Reading a nanobody's interface with a Rieske protein

The surface this nanobody covers lies mostly near the start of the target, a Rieske (2Fe-2S) protein from an Omnitrophica bacterium. It consists largely of strands, with exposed backbone, hydrophobic side chains and scattered charges. All structures and binding effects described here, however plausible, come from computation rather than measurement.

Target sequence: MPEYIPVFDVQDLPEEGLKALEVNGRAILIGRVNHQLVAFLDRCPHAAKPLKIGKLRGTELKCAWHGWTFDVLTGKSVPDHPAFRLTQYPVKIEGSKVLIIPPEPPQTSSL

Starting nanobody: QVQLQESGGGLVQPGGSLRLSCAASGTIISKNLMGWYRQAPGKERELVASINSEDIRVYAESVEGRFTISRDNVKNTLYLQMNSLKPEDTAMYYCRDLDTDSWGQGTQVTVSS

Here is the predicted structure of the unmutated complex.
């Protein structure tokens, strides 16, 4: 049922790195890492704090709160703890547009 | 021919509100990916908000919770409600139809005390 929807222009993403956006009411980190598109919830699965201020080295993003590290291509923690993985969203480019299978809106959304 | 005309900019105090409008002709904005962009002096143009045909909305992190993108499909008009304005929001604001790659001429928003 979820479908890819166009959300913005490919030129609105950095050539390399992550950009913080709100998509359908959810804070999302989206961008290009190691030449691959990634999109995931801006929320550390361990600490429930934003990931946007963490350090990205290669494909590994270190959370600033407790220092947990996640591979942004796979969503896995390093070392892998299956209960603590990034919430990832499928993302692709078609023509000049970035398309995402969007997050569900927050539970308190009236629409 | 696609035409986009912005209005509603002006001078406002910090904490104030403005509503920008973008009247569109030659395109049906309810079927397209529409966006608001801004460009501050000395800076590159940046995405502020977008809305697609499914009403999926995207906002830049810097405006989240303060700005709301919407449209009136009968009037074929795109809106940007800007609340809790800050001096950092000072910029020329542009309406864009991303399906036709069309831009408006812009409307100036200036936030100063």
């Amino acid at each position: 049922m979820p479908e890819y929807i166009p959300v913005f222009d490919v030129q609105d993403l950095p050539e390399e790195g992550l950009k913080a956006l709100e998509v359908n009411g959810r804070a999302i980190l989206i961008g290009r890492v190691n030449h691959q598109l990634v999109a995931f919830l801006d929320r550390c699965p361990h600490a429930a704090k934003p990931l946007k201020i963490g350090k990205l080295r290669g494909t590994e993003l270190k959370c600033a709160w407790h220092g947990w590290t996640f591979d942004v291509l796979t969503g896995k923690s390093v070392p892998d703890h299956p209960a603590f993985r990034l919430t990832q969203y499928p993302v692709k480019i078609e023509g000049s547009k970035v398309l995402i299978i969007p997050p569900e809106p927050p539970q308190t959304s009236s629409l | 021919q696609v035409q986009l005309q912005e209005s509603g900019g002006g001078l406002v105090q910090p904490g104030g509100s403005l509503r920008l409008s973008c009247a569109a002709s030659g395109t049906i904005i309810s079927k397209n990916l529409m966006g608001w962009y801004r460009q501050a002096p000395g800076k590159e143009r940046e995405l502020v908000a977008s809305i697609n045909s499914e009403d999926i909305r995207v906002y830049a992190e810097s405006v989240e919770g303060r700005f709301t993108i919407s449209r009136d499909n009968v009037k074929n008009t795109l809106y940007l409600q800007m609340n809790s304005l800050k001096p950092e929001d000072t910029a020329m604001y542009y309406c864009r139809d991303l399906d036709t790659d069309s831009w408006g001429q812009g409307t100036q928003v200036t936030v100063s005390s």

Numbering runs sequentially along each chain, not by an antibody scheme. The binder's CDR1 rests on the target's Pro6, Val7 and Phe8, CDR2 reaches across to its Leu21 through Asn24, and CDR3 meets its Phe8, Asp9 and Lys97. Each step mutates the baseline, the best binder so far.

Is binding preserved when Asp99 in CDR3 changes to Gln? No, it is predicted to fall sharply. Asp99 forms a salt bridge with the target's Lys97, and with Gln the binder has no reliable placement. The lost negative charge is a plausible cause, and Asp stays.

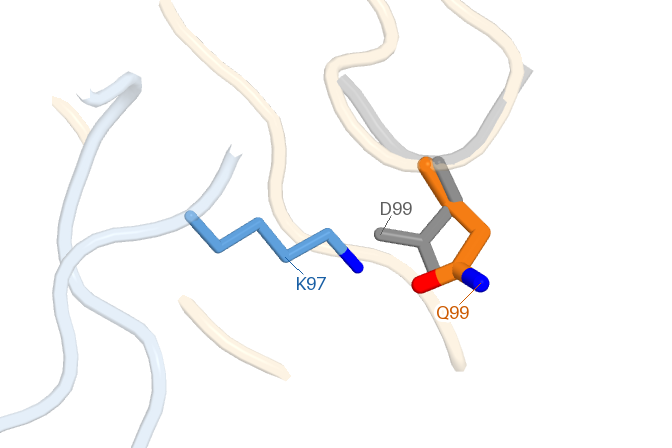
Asp99 to Gln, overlaid on the earlier pose near Lys97, with the old side chain gray, the new one orange and target residues blue. Here and below, any dashes link polar atoms that lie close in one sampled model; some don't hold up in repeat predictions, and the text doesn't count them.

Is Tyr59 to Phe, in CDR2, a neutral change? Yes, predicted binding is about the same. Both residues lie against the target's Glu22 and share a backbone-to-backbone hydrogen bond with it. Neither contact seems to need the tyrosine hydroxyl. With nothing gained, the baseline keeps Tyr.

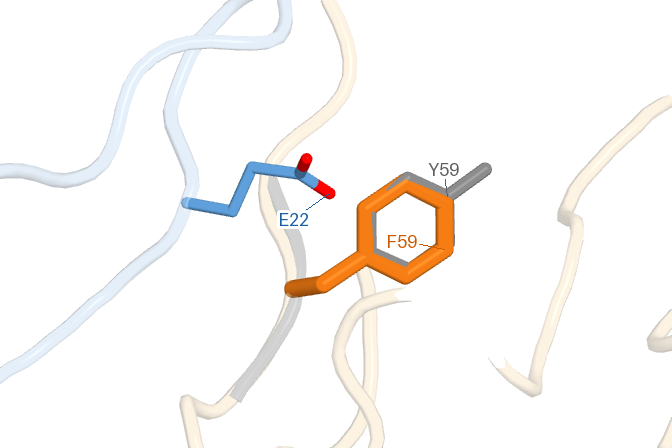
Tyr59 to Phe beside the target's Glu22.

After Asn52 to Asp in CDR2, does the binder attach better? No, it is expected to attach far less well. Asn52 hydrogen-bonds to the backbone of the target's Pro6, while the Asp variant finds no dependable pose. An amide can donate a hydrogen to a backbone carbonyl and a carboxylate cannot, which may explain the loss. Asn remains.

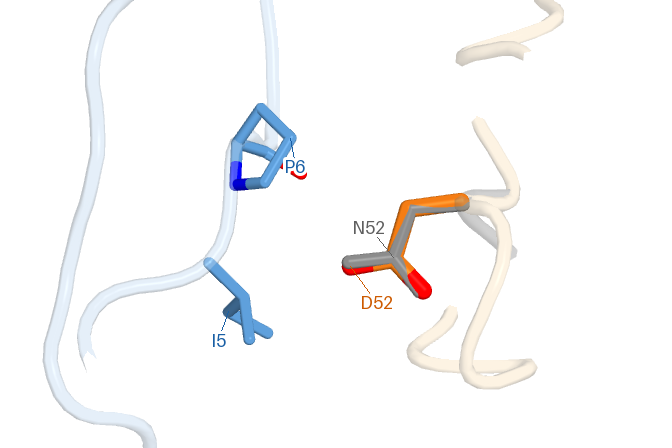
Asn52 to Asp, overlaid on the earlier pose near the target's Ile5 and Pro6.

Could Ile29 to Val in CDR1, together with Asp101 to Asn in CDR3, cost the binder some grip? No, the predicted grip tightens greatly. Neither position touches the target consistently, before or after. Elsewhere, the binder's Leu33 gains packing against the target's Lys97, and its Leu98 gains a backbone hydrogen bond to that lysine. The effect looks indirect, perhaps a resettling of the loops, and cannot be assigned to either mutation alone. Both enter the baseline.

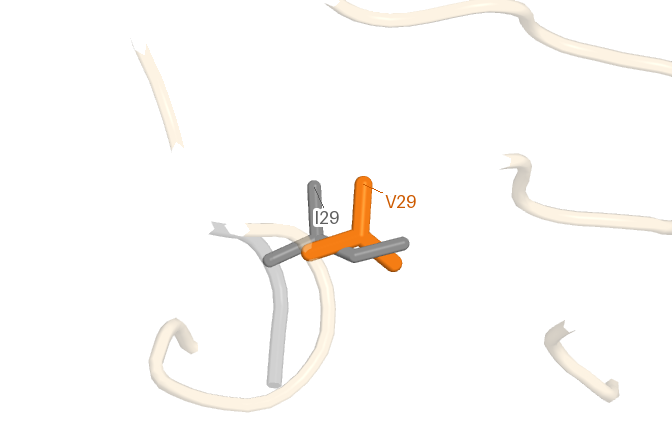
Ile29 to Val, with no target residue near enough to draw.

Does Ser50 to Thr, in CDR2, give a binder at least as good as the baseline? Yes, and in the prediction it surpasses it. Both side chains hydrogen-bond to the backbone of the target's Val7, so the contacts offer no clear explanation. Threonine's extra methyl may steady the hydroxyl or fill a little space. Thr50 is carried forward.

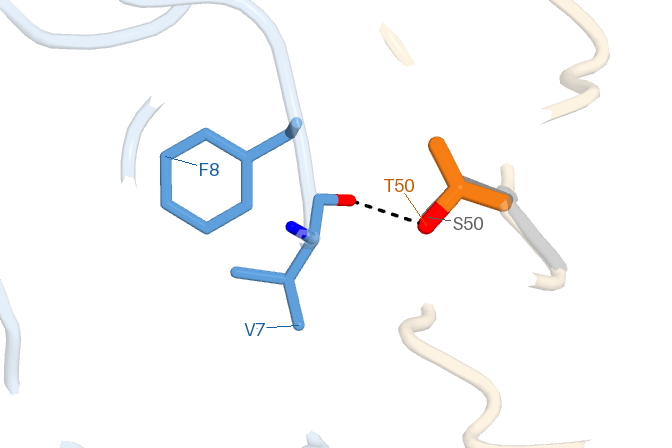
Ser50 to Thr near the target's Val7 and Phe8.

Is binding preserved when Thr50 then changes to Lys? No, computed binding is greatly reduced. Thr holds the target's Val7 backbone at close range, whereas the Lys variant cannot be placed with confidence. A long, charged side chain probably fits poorly where a short hydroxyl serves. Thr stays.

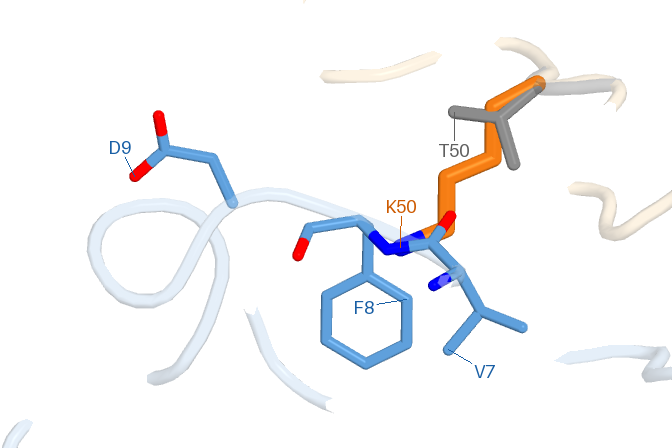
Thr50 to Lys, overlaid on the earlier pose near the target's Val7, Phe8 and Asp9.

Is Asp99 to Thr a neutral change? No, it is predicted to be very detrimental. In this baseline Asp99 only grazes the target's Lys97, yet Thr leaves the complex without a trustworthy arrangement. So faint a contact hardly explains the drop, but Gln and Thr both remove the charge, suggesting that it matters even without a steady salt bridge. Asp is retained.

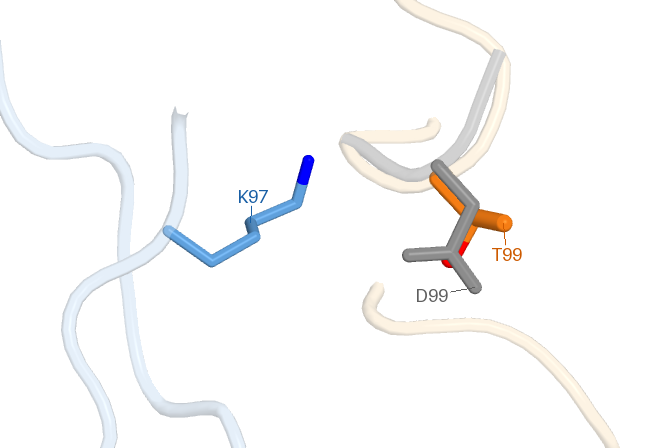
Asp99 to Thr, overlaid on the earlier pose near the target's Lys97.

After Asn52 to Trp and Arg57 to His, both in CDR2, does the binder attach better? No, the modelled attachment is weaker. Asn52 here only brushes the target's Ile5 and Pro6, while Trp packs against both. His57 keeps the backbone hydrogen bond that Arg makes with the target's Asn24. The added packing brings no net benefit, and the contacts do not reveal which mutation is responsible. Neither is kept.

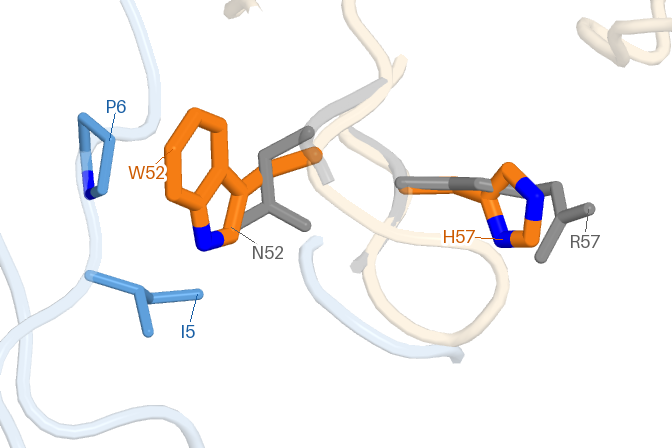
Asn52 to Trp and Arg57 to His, with the target's Ile5 and Pro6.

Could Leu33 to Ile, in CDR1, cost some grip? Yes, the grip is predicted to loosen. Leu33 lies against the target's Pro6, Val7 and Lys97. Ile keeps Pro6 and Lys97 but loses Val7, and the binder's framework Leu47 loses contact with the target's Phe8. Ile is the same size but branches nearer the backbone, so shape seems to matter here. Leu stays.

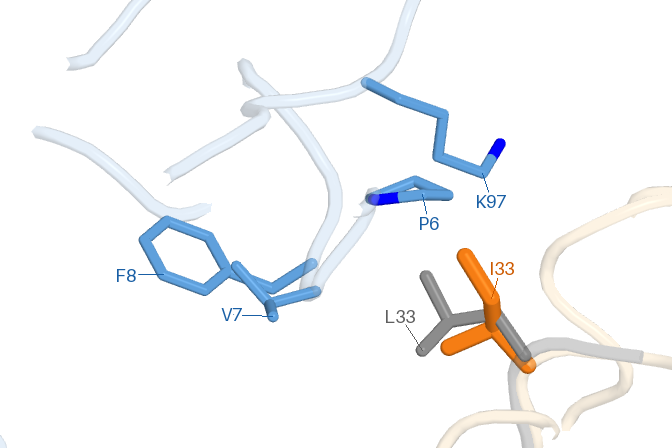
Leu33 to Ile among the target's Pro6, Val7, Phe8 and Lys97.

Does a variant with Val58 to Ile and Tyr59 to Asn, in CDR2, at least match the baseline? No, its predicted binding falls far short. Val58 nestles among the target's Val7, Phe8, Leu21 and Val23, and Tyr59 lies along its Glu22. The variant has no convincing pose. Ile might crowd the hydrophobic patch, or Asn might give up useful packing, but this step cannot separate the two. Both are dropped.

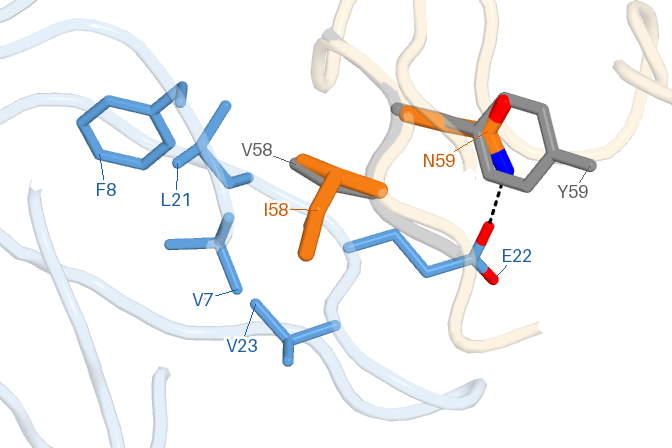
Val58 to Ile and Tyr59 to Asn, with the target's Val7, Phe8, Leu21, Glu22 and Val23.

Is binding preserved with Arg96 to Tyr in CDR3? No, a large reduction is predicted. Arg96 rests against the target's Asp9 and forms a salt bridge with it, while with Tyr the binder's position becomes uncertain. A neutral ring cannot supply that charge pairing, a likely reason for the loss. Arg remains.

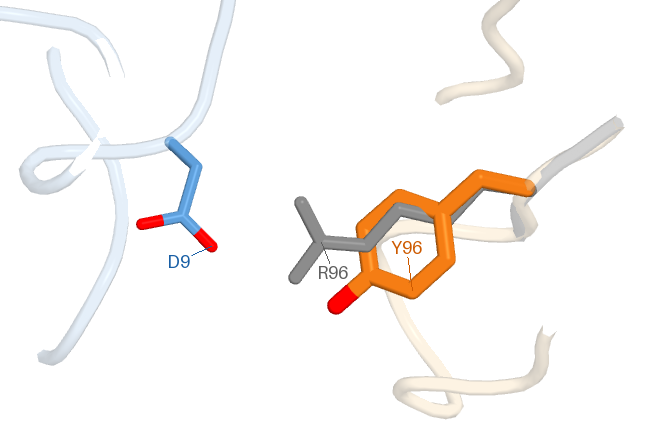
Arg96 to Tyr, overlaid on the earlier pose near the target's Asp9.

Is Tyr59 to Arg, combined with Arg96 to Gln, a neutral change? No, the prediction is that it is detrimental. Arg59 keeps the backbone bond and packing with the target's Glu22 and adds a salt bridge to it. Gln96, however, loses the bridge to the target's Asp9 and makes no lasting contact, and the binder's Leu47 comes off the target's Asp12. The new bridge apparently does not repay these losses, though its own worth is not isolated. The baseline stands.

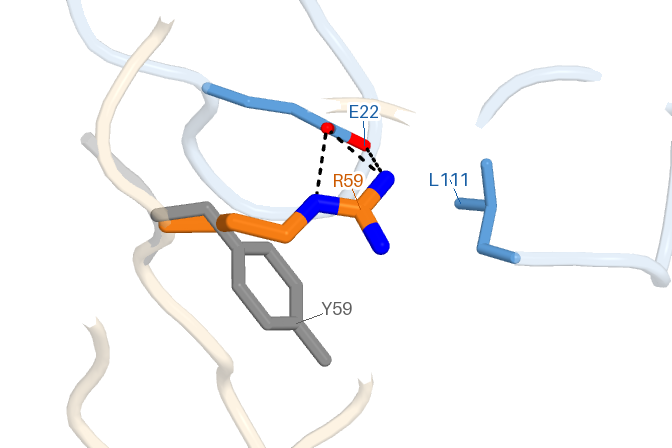
Tyr59 to Arg, with the target's Glu22 and Leu111.

After Glu54 to Lys in CDR2, does the binder attach better? Yes, it is predicted to attach better. Glu54 scarcely reaches the target's Ile5, whereas Lys forms a salt bridge with the target's Glu3. Reversing the charge probably turns an unhelpful acid near this acidic loop residue into a partner for it. Lys54 joins the baseline.

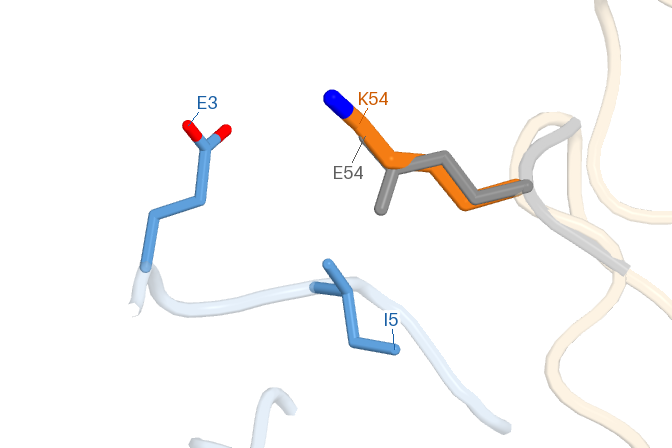
Glu54 to Lys near the target's Glu3 and Ile5.

Could Asn52 to Phe, together with Leu98 to Arg in CDR3, cost some grip? Yes, the computed grip loosens severely. In the baseline, Asn52 hydrogen-bonds to the target's Pro6 backbone and Leu98 covers its Phe8 and Asp9. The variant yields no credible complex. Phe cannot make that side-chain hydrogen bond, and Arg brings a charge to a partly hydrophobic spot near the target's Lys97, so either could contribute. Neither is adopted.

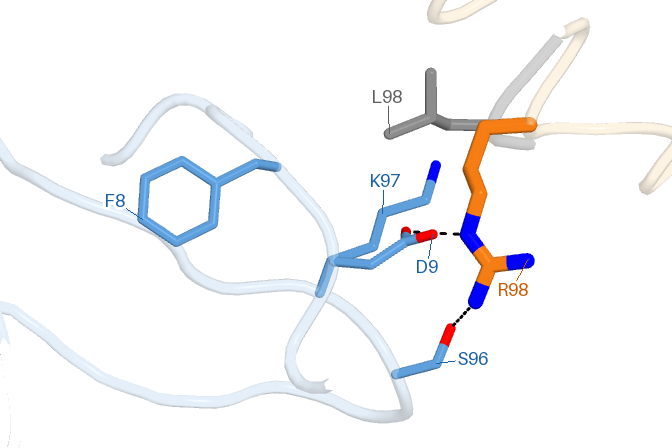
Leu98 to Arg near the target's Phe8, Asp9, Ser96 and Lys97.

Does Arg96 to Asn give a binder at least as good as the baseline? No, it is expected to fall far short. Arg supplies the salt bridge to the target's Asp9, and with the shorter, neutral Asn no pose is well supported. Together with the Tyr and Gln variants, this suggests that the position needs positive charge and reach. Arg stays.

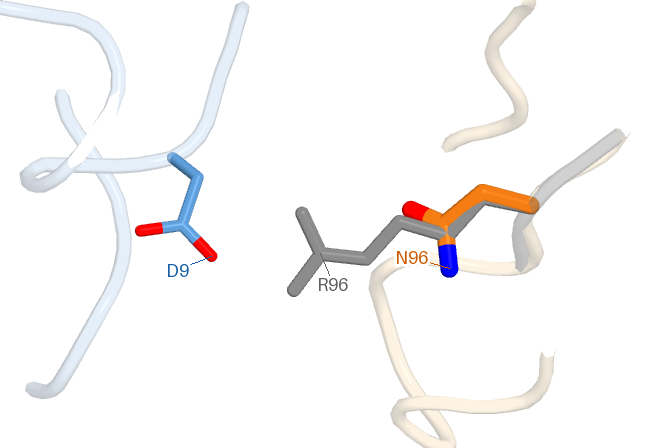
Arg96 to Asn, overlaid on the earlier pose near the target's Asp9.

Is binding preserved with Leu98 to Met? Yes, predicted binding is essentially preserved. Met keeps the contact with the target's Phe8 but not with its Asp9, while the binder's Leu33 trades the target's Lys97 for Phe8. Another hydrophobic side chain of similar size seems to serve equally well. The baseline keeps Leu.

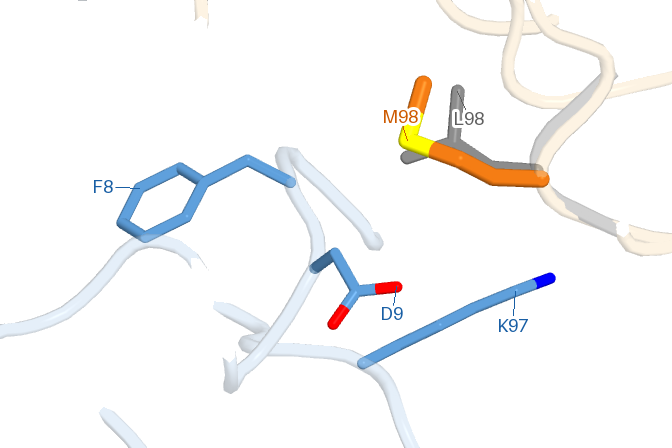
Leu98 to Met near the target's Phe8, Asp9 and Lys97.

Is Leu33 to Phe with Met34 to Val, both in CDR1, a neutral change? No, it is modelled as highly detrimental. Phe33 keeps leucine's contacts with the target's Pro6, Val7 and Lys97 and adds Phe8, while position 34 has no steady target contact either way. However, the binder's Leu98 loses the target's Phe8 and Asp9, and its Leu47 loses the target's Asp12. The larger ring may displace its neighbors, or Val34 may alter the fold beneath them. Both mutations are set aside.

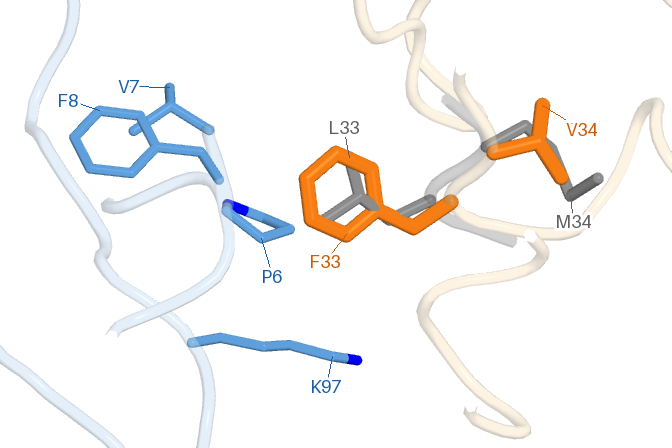
Leu33 to Phe and Met34 to Val, with the target's Pro6, Val7, Phe8 and Lys97.

The best design overall carries Ile29 to Val, Ser50 to Thr, Glu54 to Lys and Asp101 to Asn. It is predicted to bind far better than the starting nanobody, with a confidently modelled interface.

Final nanobody: QVQLQESGGGLVQPGGSLRLSCAASGTIVSKNLMGWYRQAPGKERELVATINSKDIRVYAESVEGRFTISRDNVKNTLYLQMNSLKPEDTAMYYCRDLDTNSWGQGTQVTVSS

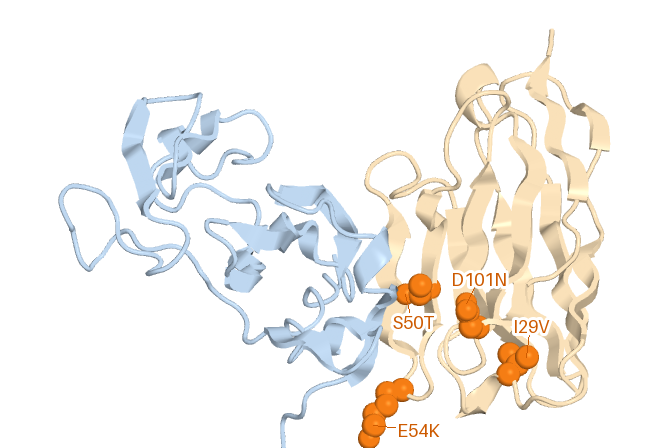
The whole final complex, with the target pale blue, the binder pale orange and the side chains that differ from the start as orange spheres.

What does this target want from a binder? The predictions favor complementary charges: the binder's Arg96 facing the target's Asp9, Asp99 facing Lys97, and Lys54 facing Glu3. Along the target's backbone they favor small hydrogen-bond donors, Thr50 for Val7 and Asn52 for Pro6. Over the target's hydrophobic strands they favor fitted aliphatic side chains, with Leu at binder position 33 and Leu or Met at 98. The binder's Val58 also sits there, though it is never varied alone.

The binder's positions 57 and 59 pair through their backbones with the target's Asn24 and Glu22, and Tyr or Phe serves at 59. Its framework Tyr37, Leu47 and Glu61 add contacts that no step tests directly. The Val29 and Asn101 pair is favored despite making no steady contact.

The predictions argue against removing the binder's charge at 96 or 99, or placing Lys at 50, Asp at 52 or Ile at 33. Aromatic rings at 33 or 52 appear only in paired mutations, but each of those variants fares worse, even when the ring itself gains contacts.